Engineer: How does a nanobody grip a surface where hydrophobic side chains lie among charges and exposed backbone? That is the problem on this DUF2442 domain-containing protein from Bifidobacterium.

The target, possibly one domain of the protein: MWVTDAVALDGSHVALRFSDGHCGVLDMSPYMDDGVFKRLRDPNVFKTARAGVSTVEWDNGTIDVAPETAYAQAVPFGA

The starting nanobody: QVQLQESGGGLVQAGGSLRLSCAASGSISSNYLMGWYRQAPGKEREFVATIFDDGSAFYADSVKGRFTISRDNAKNTVYLQMNSLKPEDTAVYYCAVIRMPSRDSDDDPYYWGQGTQVTVSS

In silico complex, binder last:
């Protein structure tokens, strides 16, 4: 299972599409106090969200989230 | 290359309803979201709602249960039904088309309409 598409919706939420066609929204605010994720508090960094090789990434791949975590934590659209 | 035309804004009493429409024209890839943002005087533009091409929708907490987004894919048109309007909902509402960027693109993924004013009087 991997992320095929990603786009920032605002300064803390990313819309995601996964390899099985599942869509969801990932709220990054719970992670923004930790390590490299603190950089996501900057809207100019957060807006760089995109699909990388297997998961969502920011800042040309210097920040990413494990694809298992993204899949487990994304809130499904219209479930 | 994407053109967005909003309509449906206006003046309404608190507790009232409005329905916004936005038609998209031009060349759009098949992998995109449509949505609504709003900007009140003196504030930053904020997210309101978005919808995927399969009808999946996500809402800002401030509008959940009051606003409903829907989409007519044949017309490339998105709608926002706004019920139980409050004075705090007063803003210019912007339609957006949001292209989902690939790892090879640095382009701004957003296409914006010109906005439509919604004013909710107390």
């Amino acid at each position: 299972m991997w992320v095929t598409d990603a786009v920032a919706l605002d300064g803390s939420h990313v819309a995601l599409r996964f390899s099985d066609g599942h869509c969801g929204v990932l709220d990054m605010s719970p992670y923004m106090d930790d390590g490299v994720f603190k950089r996501l508090r900057d809207p100019n960094v957060f807006k760089t969200a995109r699909a990388g090789v297997s998961t969502v990434e920011w800042d040309n791949g210097t920040i990413d989230v494990a694809p298992e975590t993204a899949y487990a934590q994304a809130v499904p659209f219209g479930a | 290359q994407v053109q967005l035309q909003e309509s449906g804004g206006g003046l309404v009493q608190a507790g009232g309803s409005l329905r916004l429409s936005c038609a998209a024209s031009g060349s759009i890839s098949s992998n995109y979201l449509m949505g609504w943002y709003r900007q009140a005087p003196g504030k930053e533009r904020e997210f309101v709602a978005t919808i995927f091409d399969d009808g999946s929708a996500f809402y800002a907490d401030s509008v959940k249960g009051r606003f409903t987004i829907s989409r007519d894919n044949a017309k490339n048109t998105v709608y926002l039904q706004m019920n139980s309007l409050k004075p705090e909902d007063t803003a210019v509402y912007y339609c957006a088309v949001i292209r989902m960027p690939s790892r090879d693109s640095d382009d701004d993924p957003y296409y914006w309409g010109q906005g439509t004013q919604v004013t909710v009087s107390s």

Analyst: Structures and outcomes here are computed rather than measured, with each effect drawn from comparing how a structure predictor rates the interfaces. Numbering is sequential along each chain, and every swap is in the binder.

Engineer: Take Phe58Leu+Pro101Tyr. In CDR2, Phe58 lies against target His13, Val25 and Phe77; in CDR3, Pro101 meets target Val7 and Arg50.

Analyst: Predicted binding is reduced, so the starting design remains the current lead. Leu58 keeps only target His13, and Tyr101 just brushes target Asp5 and Ala6. Lost packing at either position could be responsible.

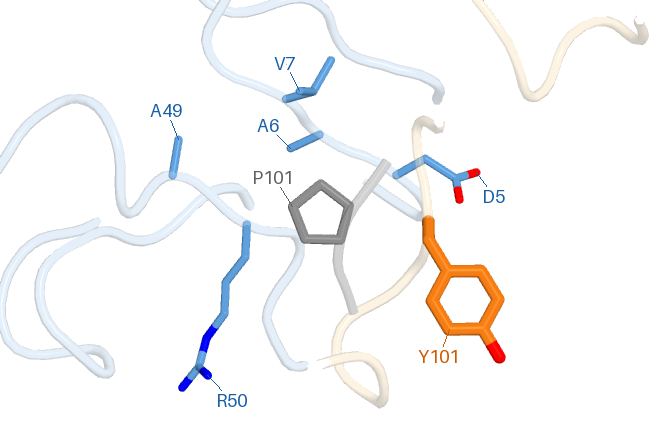
Pro101Tyr near target Val7 and Arg50, with the old side chain gray, the new one orange and target residues blue. Throughout, dashed lines are the polar contacts of just the one model drawn; the text goes by what most predictions agree on, which may be fewer bonds.

Engineer: What about Ser102Gln? This CDR3 serine grazes target Arg50 and Ala51.

Analyst: Predicted binding is unchanged. Glutamine finds no steady partner and isn't kept.

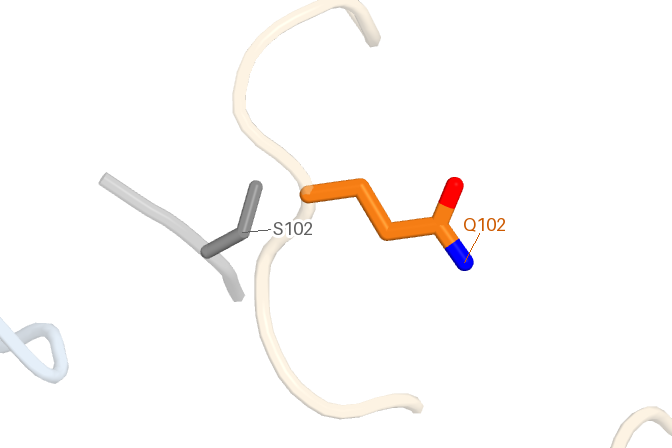
Ser102Gln, with no target residue close enough to draw.

Engineer: And Ser105Tyr, where the serine lightly touches target Arg50?

Analyst: The prediction is level, and serine stays. The ring makes no lasting contact, suggesting a peripheral position.

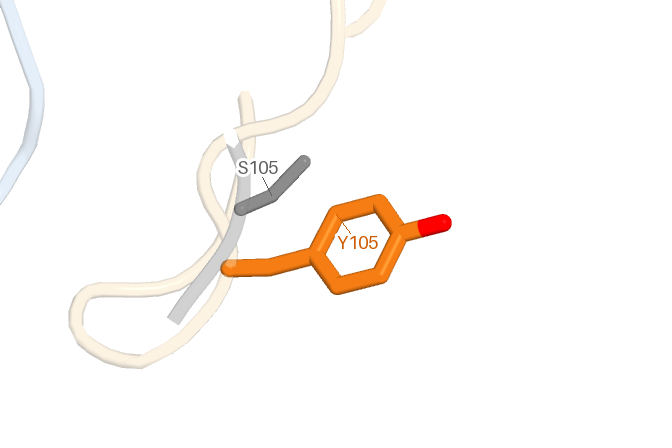
Ser105Tyr, with no target residue within drawing range.

Engineer: Met100 in CDR3 rests on target Asp5, Ala6, Val7 and Ala15. What does Met100Trp do?

Analyst: This mutant is expected to be a stronger binder and becomes the current lead. Tryptophan keeps those contacts and adds target Leu16 and Arg17. Its broad ring probably covers these strands more fully.

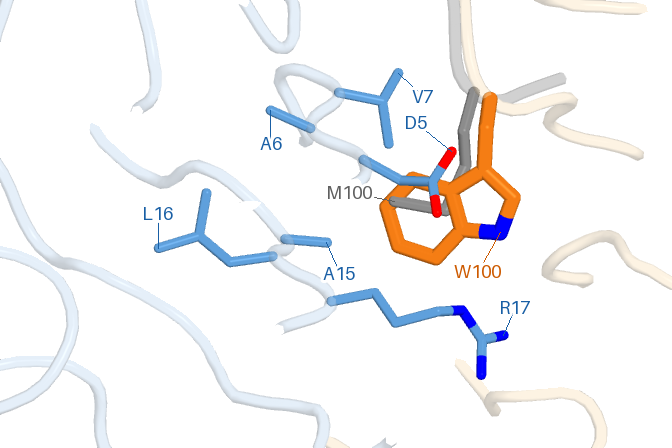
Met100Trp with target Asp5, Val7, Leu16 and Arg17.

Engineer: From there, Trp100Phe+Pro101Arg? That replaces the tryptophan and a proline touching target Ala6 and Val7.

Analyst: Predicted binding is about the same, so neither is adopted. Phe100 loses target Leu16 and Arg17, while Arg101 gains hydrogen bonds, including backbone pairing with target Ala6 and Ala51. Loss and gain may cancel.

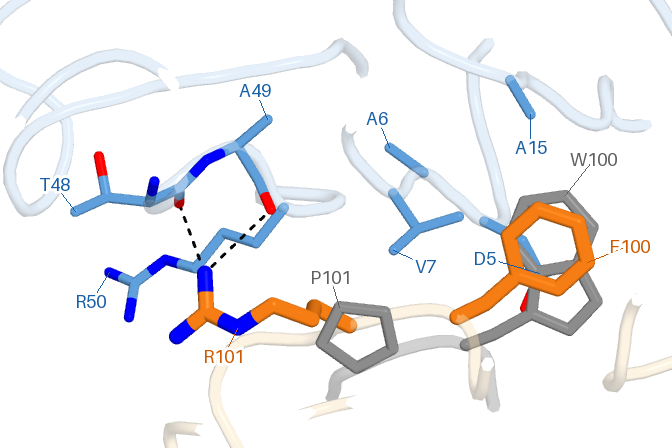
Trp100Phe+Pro101Arg with target Ala6, Thr48, Ala49 and Arg50.

Engineer: Ile98 in CDR3 sits against target Val7. How does Ile98Asn fare?

Analyst: It is predicted to destabilize the complex, so isoleucine stays. Asparagine still reaches that valine, but a polar amide probably suits its hydrocarbon surface poorly.

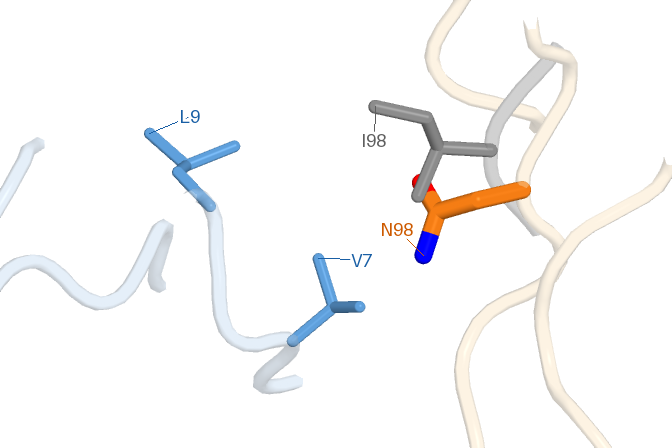
Ile98Asn beside target Val7 and Leu9.

Engineer: Consider Asn31Ser+Phe58Val. Asn31 in CDR1 hydrogen-bonds to target Arg17, and Phe58 covers target His13, Val25 and Phe77.

Analyst: Predicted binding is weaker, and the pair is dropped. Ser31 loses the hydrogen bond and Val58 loses target His13. Both mutants that shrink Phe58 suffer, hinting that its ring matters, though neither isolates it.

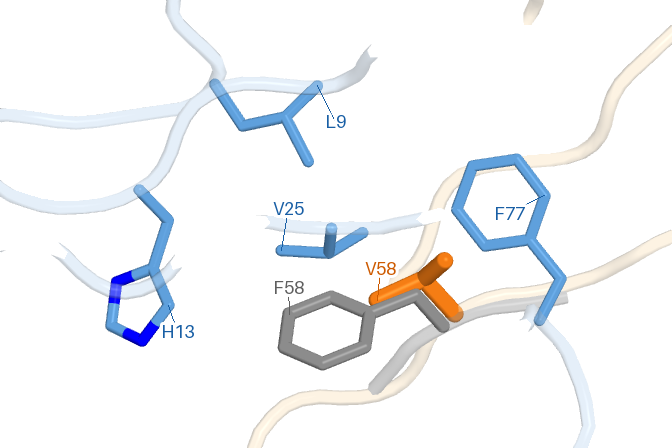
Phe58Val among target Leu9, His13, Val25 and Phe77.

Engineer: What of Asn31Ala+Ser56Gly, changing that same asparagine and a CDR2 serine lying on target Phe77?

Analyst: Predicted binding is improved, and both enter the current lead. Ala31 and Gly56 only skim their old partners, while binder Arg103 gains packing against target Arg50. The contacts don't readily explain the improvement, and neither swap can take sole credit.

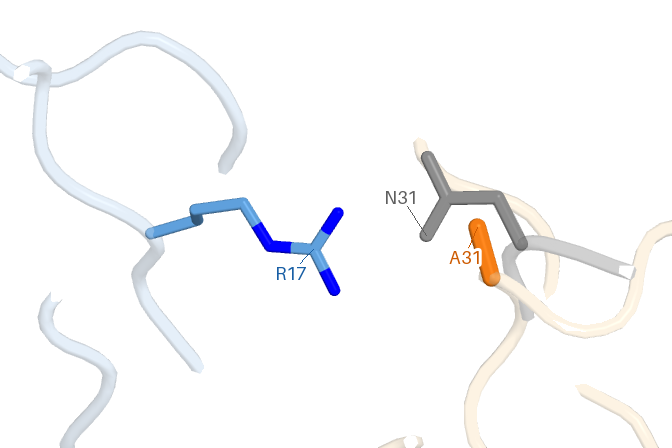
Asn31Ala beside target Arg17.

Engineer: Phe52 in CDR2 contacts target Ala15, Cys23 and Val25. What happens with Phe52Leu?

Analyst: The swap is predicted to stabilize the complex and is carried forward. Leucine meets target Cys23 and Phe77, and binder Leu33 and Thr50 now reach that phenylalanine too. The smaller side chain may let them close around its ring.

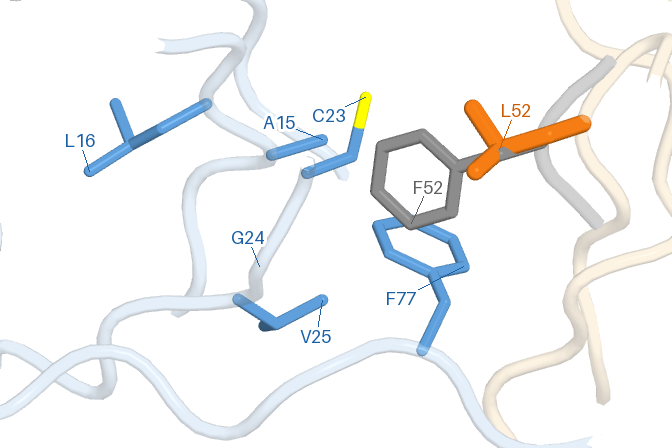
Phe52Leu with target Ala15, Cys23, Val25 and Phe77.

Engineer: And Ser102Thr, at the serine brushing target Arg50?

Analyst: Predicted binding holds steady, leaving the current lead in place. Threonine's contact is just as faint.

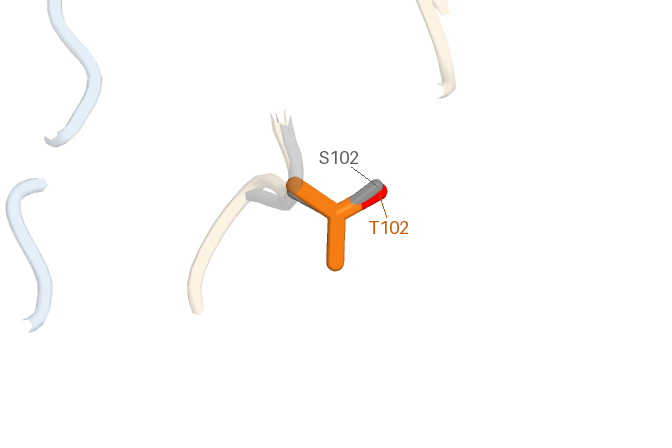
Ser102Thr, with no target residue near enough to show.

Engineer: How about Leu52Lys+Arg103Leu? Leu52 touches target Cys23 and Phe77. Arg103 hydrogen-bonds through its backbone to target Arg50 and lies against target Ala51 and Gly52.

Analyst: This mutant is expected to be a weaker binder and is set aside. Lys52 keeps the same neighbors, while Leu103 loses the hydrogen bond and most of the packing. The cost could come from charge in a hydrophobic patch, a looser CDR3, or both.

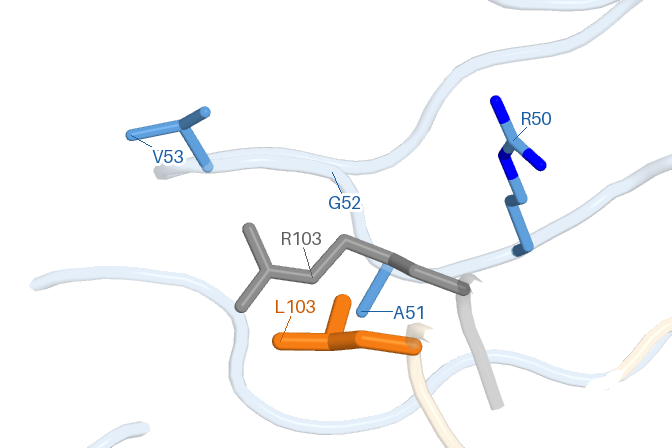
Arg103Leu along target Arg50, Ala51, Gly52 and Val53.

Engineer: Ala57 in CDR2 pairs its backbone with target Gly78, and Pro109 in CDR3 rests on target Val7. What does Ala57Ser+Pro109Val do?

Analyst: Predicted binding is essentially unchanged, and neither is kept. Ser57 preserves the backbone bond. Val109 only grazes target Val7, but binder Tyr110 now packs there, perhaps compensating.

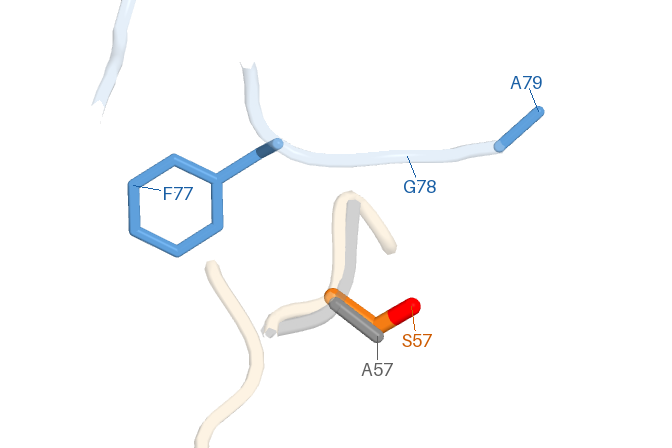
Ala57Ser beside target Phe77, Gly78 and Ala79.

Engineer: Take Ala31Ser+Pro101Gln+Ser102Thr+Tyr110Phe. On the target, Ala31 skims Arg17, Pro101 contacts Ala6 and Val7, Ser102 brushes Arg50, and Tyr110 hydrogen-bonds to the backbone of Ala8 and Leu9.

Analyst: Predicted binding is stronger, making this the current lead. Gln101 forms backbone-to-backbone hydrogen bonds with target Ala6 and Ala51, and binder Arg103 also pairs with the latter. Ser31, Thr102 and Phe110 touch lightly, and the tyrosine's bonds are gone.

Replacing proline frees a backbone NH, a plausible contributor. However, Arg101 made the same pairing without a net gain, Tyr101 didn't make it, and no mutant isolates this position.

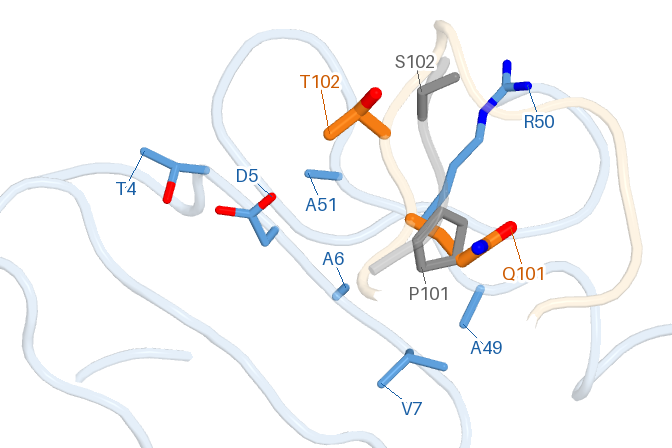
Pro101Gln+Ser102Thr with target Ala6, Val7, Arg50 and Ala51.

Engineer: Pro109 still sits on target Val7. What about Pro109Tyr?

Analyst: Predicted binding is reduced, so proline stays. Tyrosine keeps that contact and adds packing and a hydrogen bond at target Lys47, but binder Gln101 loses target Val7. The bulky ring may disturb how CDR3 sits.

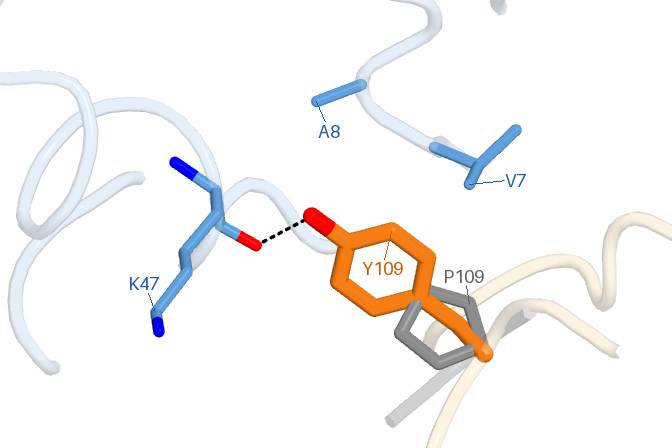
Pro109Tyr near target Val7, Ala8 and Lys47.

Engineer: And Leu33Val+Gly56Trp? Leu33 in CDR1 leans on target Phe77, while Gly56 grazes target Phe77 and Gly78.

Analyst: This mutant is expected to be a far weaker binder and is discarded. Trp56 reaches target Val25, Val75 and Pro76, but binder positions 33, 50 and 52 all lose target Phe77, and binder Ala57 loses its backbone bond. Together, the swaps appear to dismantle the cluster around that ring.

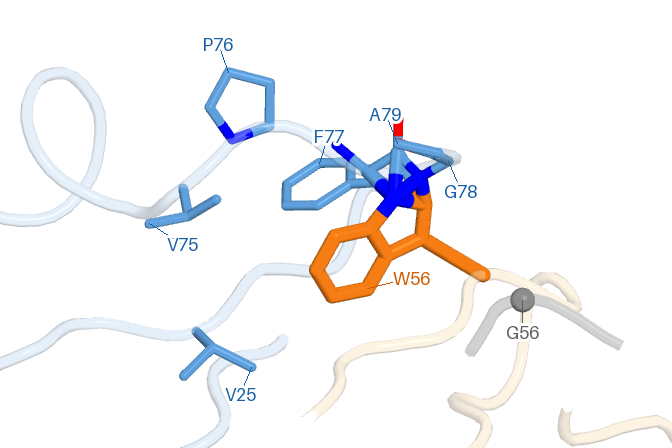
Gly56Trp with target Val25, Val75, Pro76 and Phe77.

Engineer: Phe58 now covers target Val25, Val75 and Phe77. Does Phe58Tyr matter?

Analyst: Predicted binding is much the same, and phenylalanine remains. Tyrosine keeps those contacts, consistent with the ring doing the work.

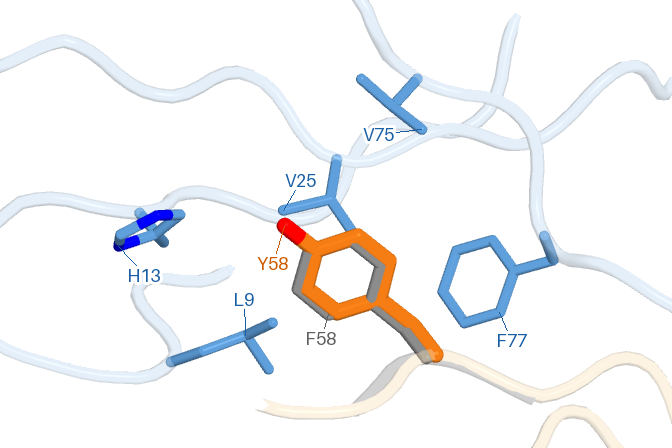
Phe58Tyr against target Val25, Val75 and Phe77.

Engineer: What of Gly56Ile+Ala57Phe? The glycine skims target Phe77 and Gly78, and the alanine bonds to the latter's backbone.

Analyst: There is no clear change in predicted binding, so the current lead stands. Ile56 lies against target Phe77, and Phe57 retains the backbone bond. Some bulk seems tolerable here.

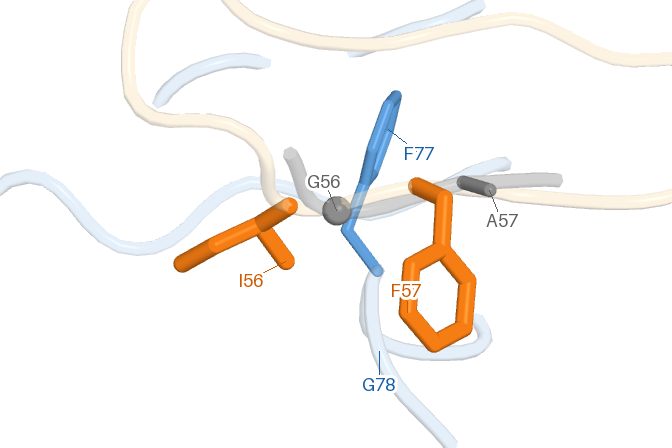
Gly56Ile+Ala57Phe beside target Phe77 and Gly78.

Engineer: Which design comes out best overall?

Analyst: The one carrying Asn31Ser+Phe52Leu+Ser56Gly+Met100Trp+Pro101Gln+Ser102Thr+Tyr110Phe. Its predicted binding is far stronger than the starting design's, and its interface is modelled with confidence.

Its sequence: QVQLQESGGGLVQAGGSLRLSCAASGSISSSYLMGWYRQAPGKEREFVATILDDGGAFYADSVKGRFTISRDNAKNTVYLQMNSLKPEDTAVYYCAVIRWQTRDSDDDPFYWGQGTQVTVSS

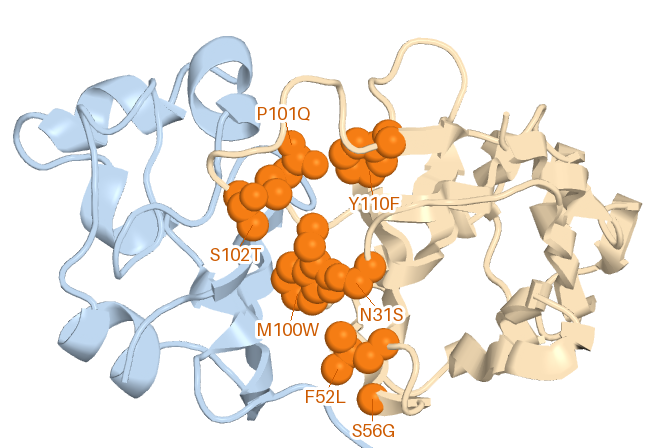
The whole final complex, with the target pale blue, the binder pale orange and side chains that differ from the start as orange spheres.

Engineer: So what does this target want from a binder?

Analyst: The predictions favor hydrophobic packing supported by backbone hydrogen bonds. In CDR3, that means a broad tryptophan at 100 across the target's strands, with nonpolar Ile98 and compact Pro109 on target Val7. Binder positions 101 and 103 pair with the target's backbone, which at 101 seems to call for a residue such as glutamine or arginine.

Around target Phe77, they favor binder Leu33, Thr50, leucine over phenylalanine at 52, and an aromatic ring at 58. Binder position 57 bonds to target Gly78 with any of the side chains tried. Framework Tyr37 and Phe47 hold target Leu9, though no swap tests them.

The predictions argue against a polar amide at 98 and tyrosine at 109. With less certainty, since the swaps come in pairs, they also discourage shrinking 58, lysine at 52 with leucine at 103, and valine at 33 with tryptophan at 56. Single swaps at binder positions 102 and 105 bring no predicted benefit.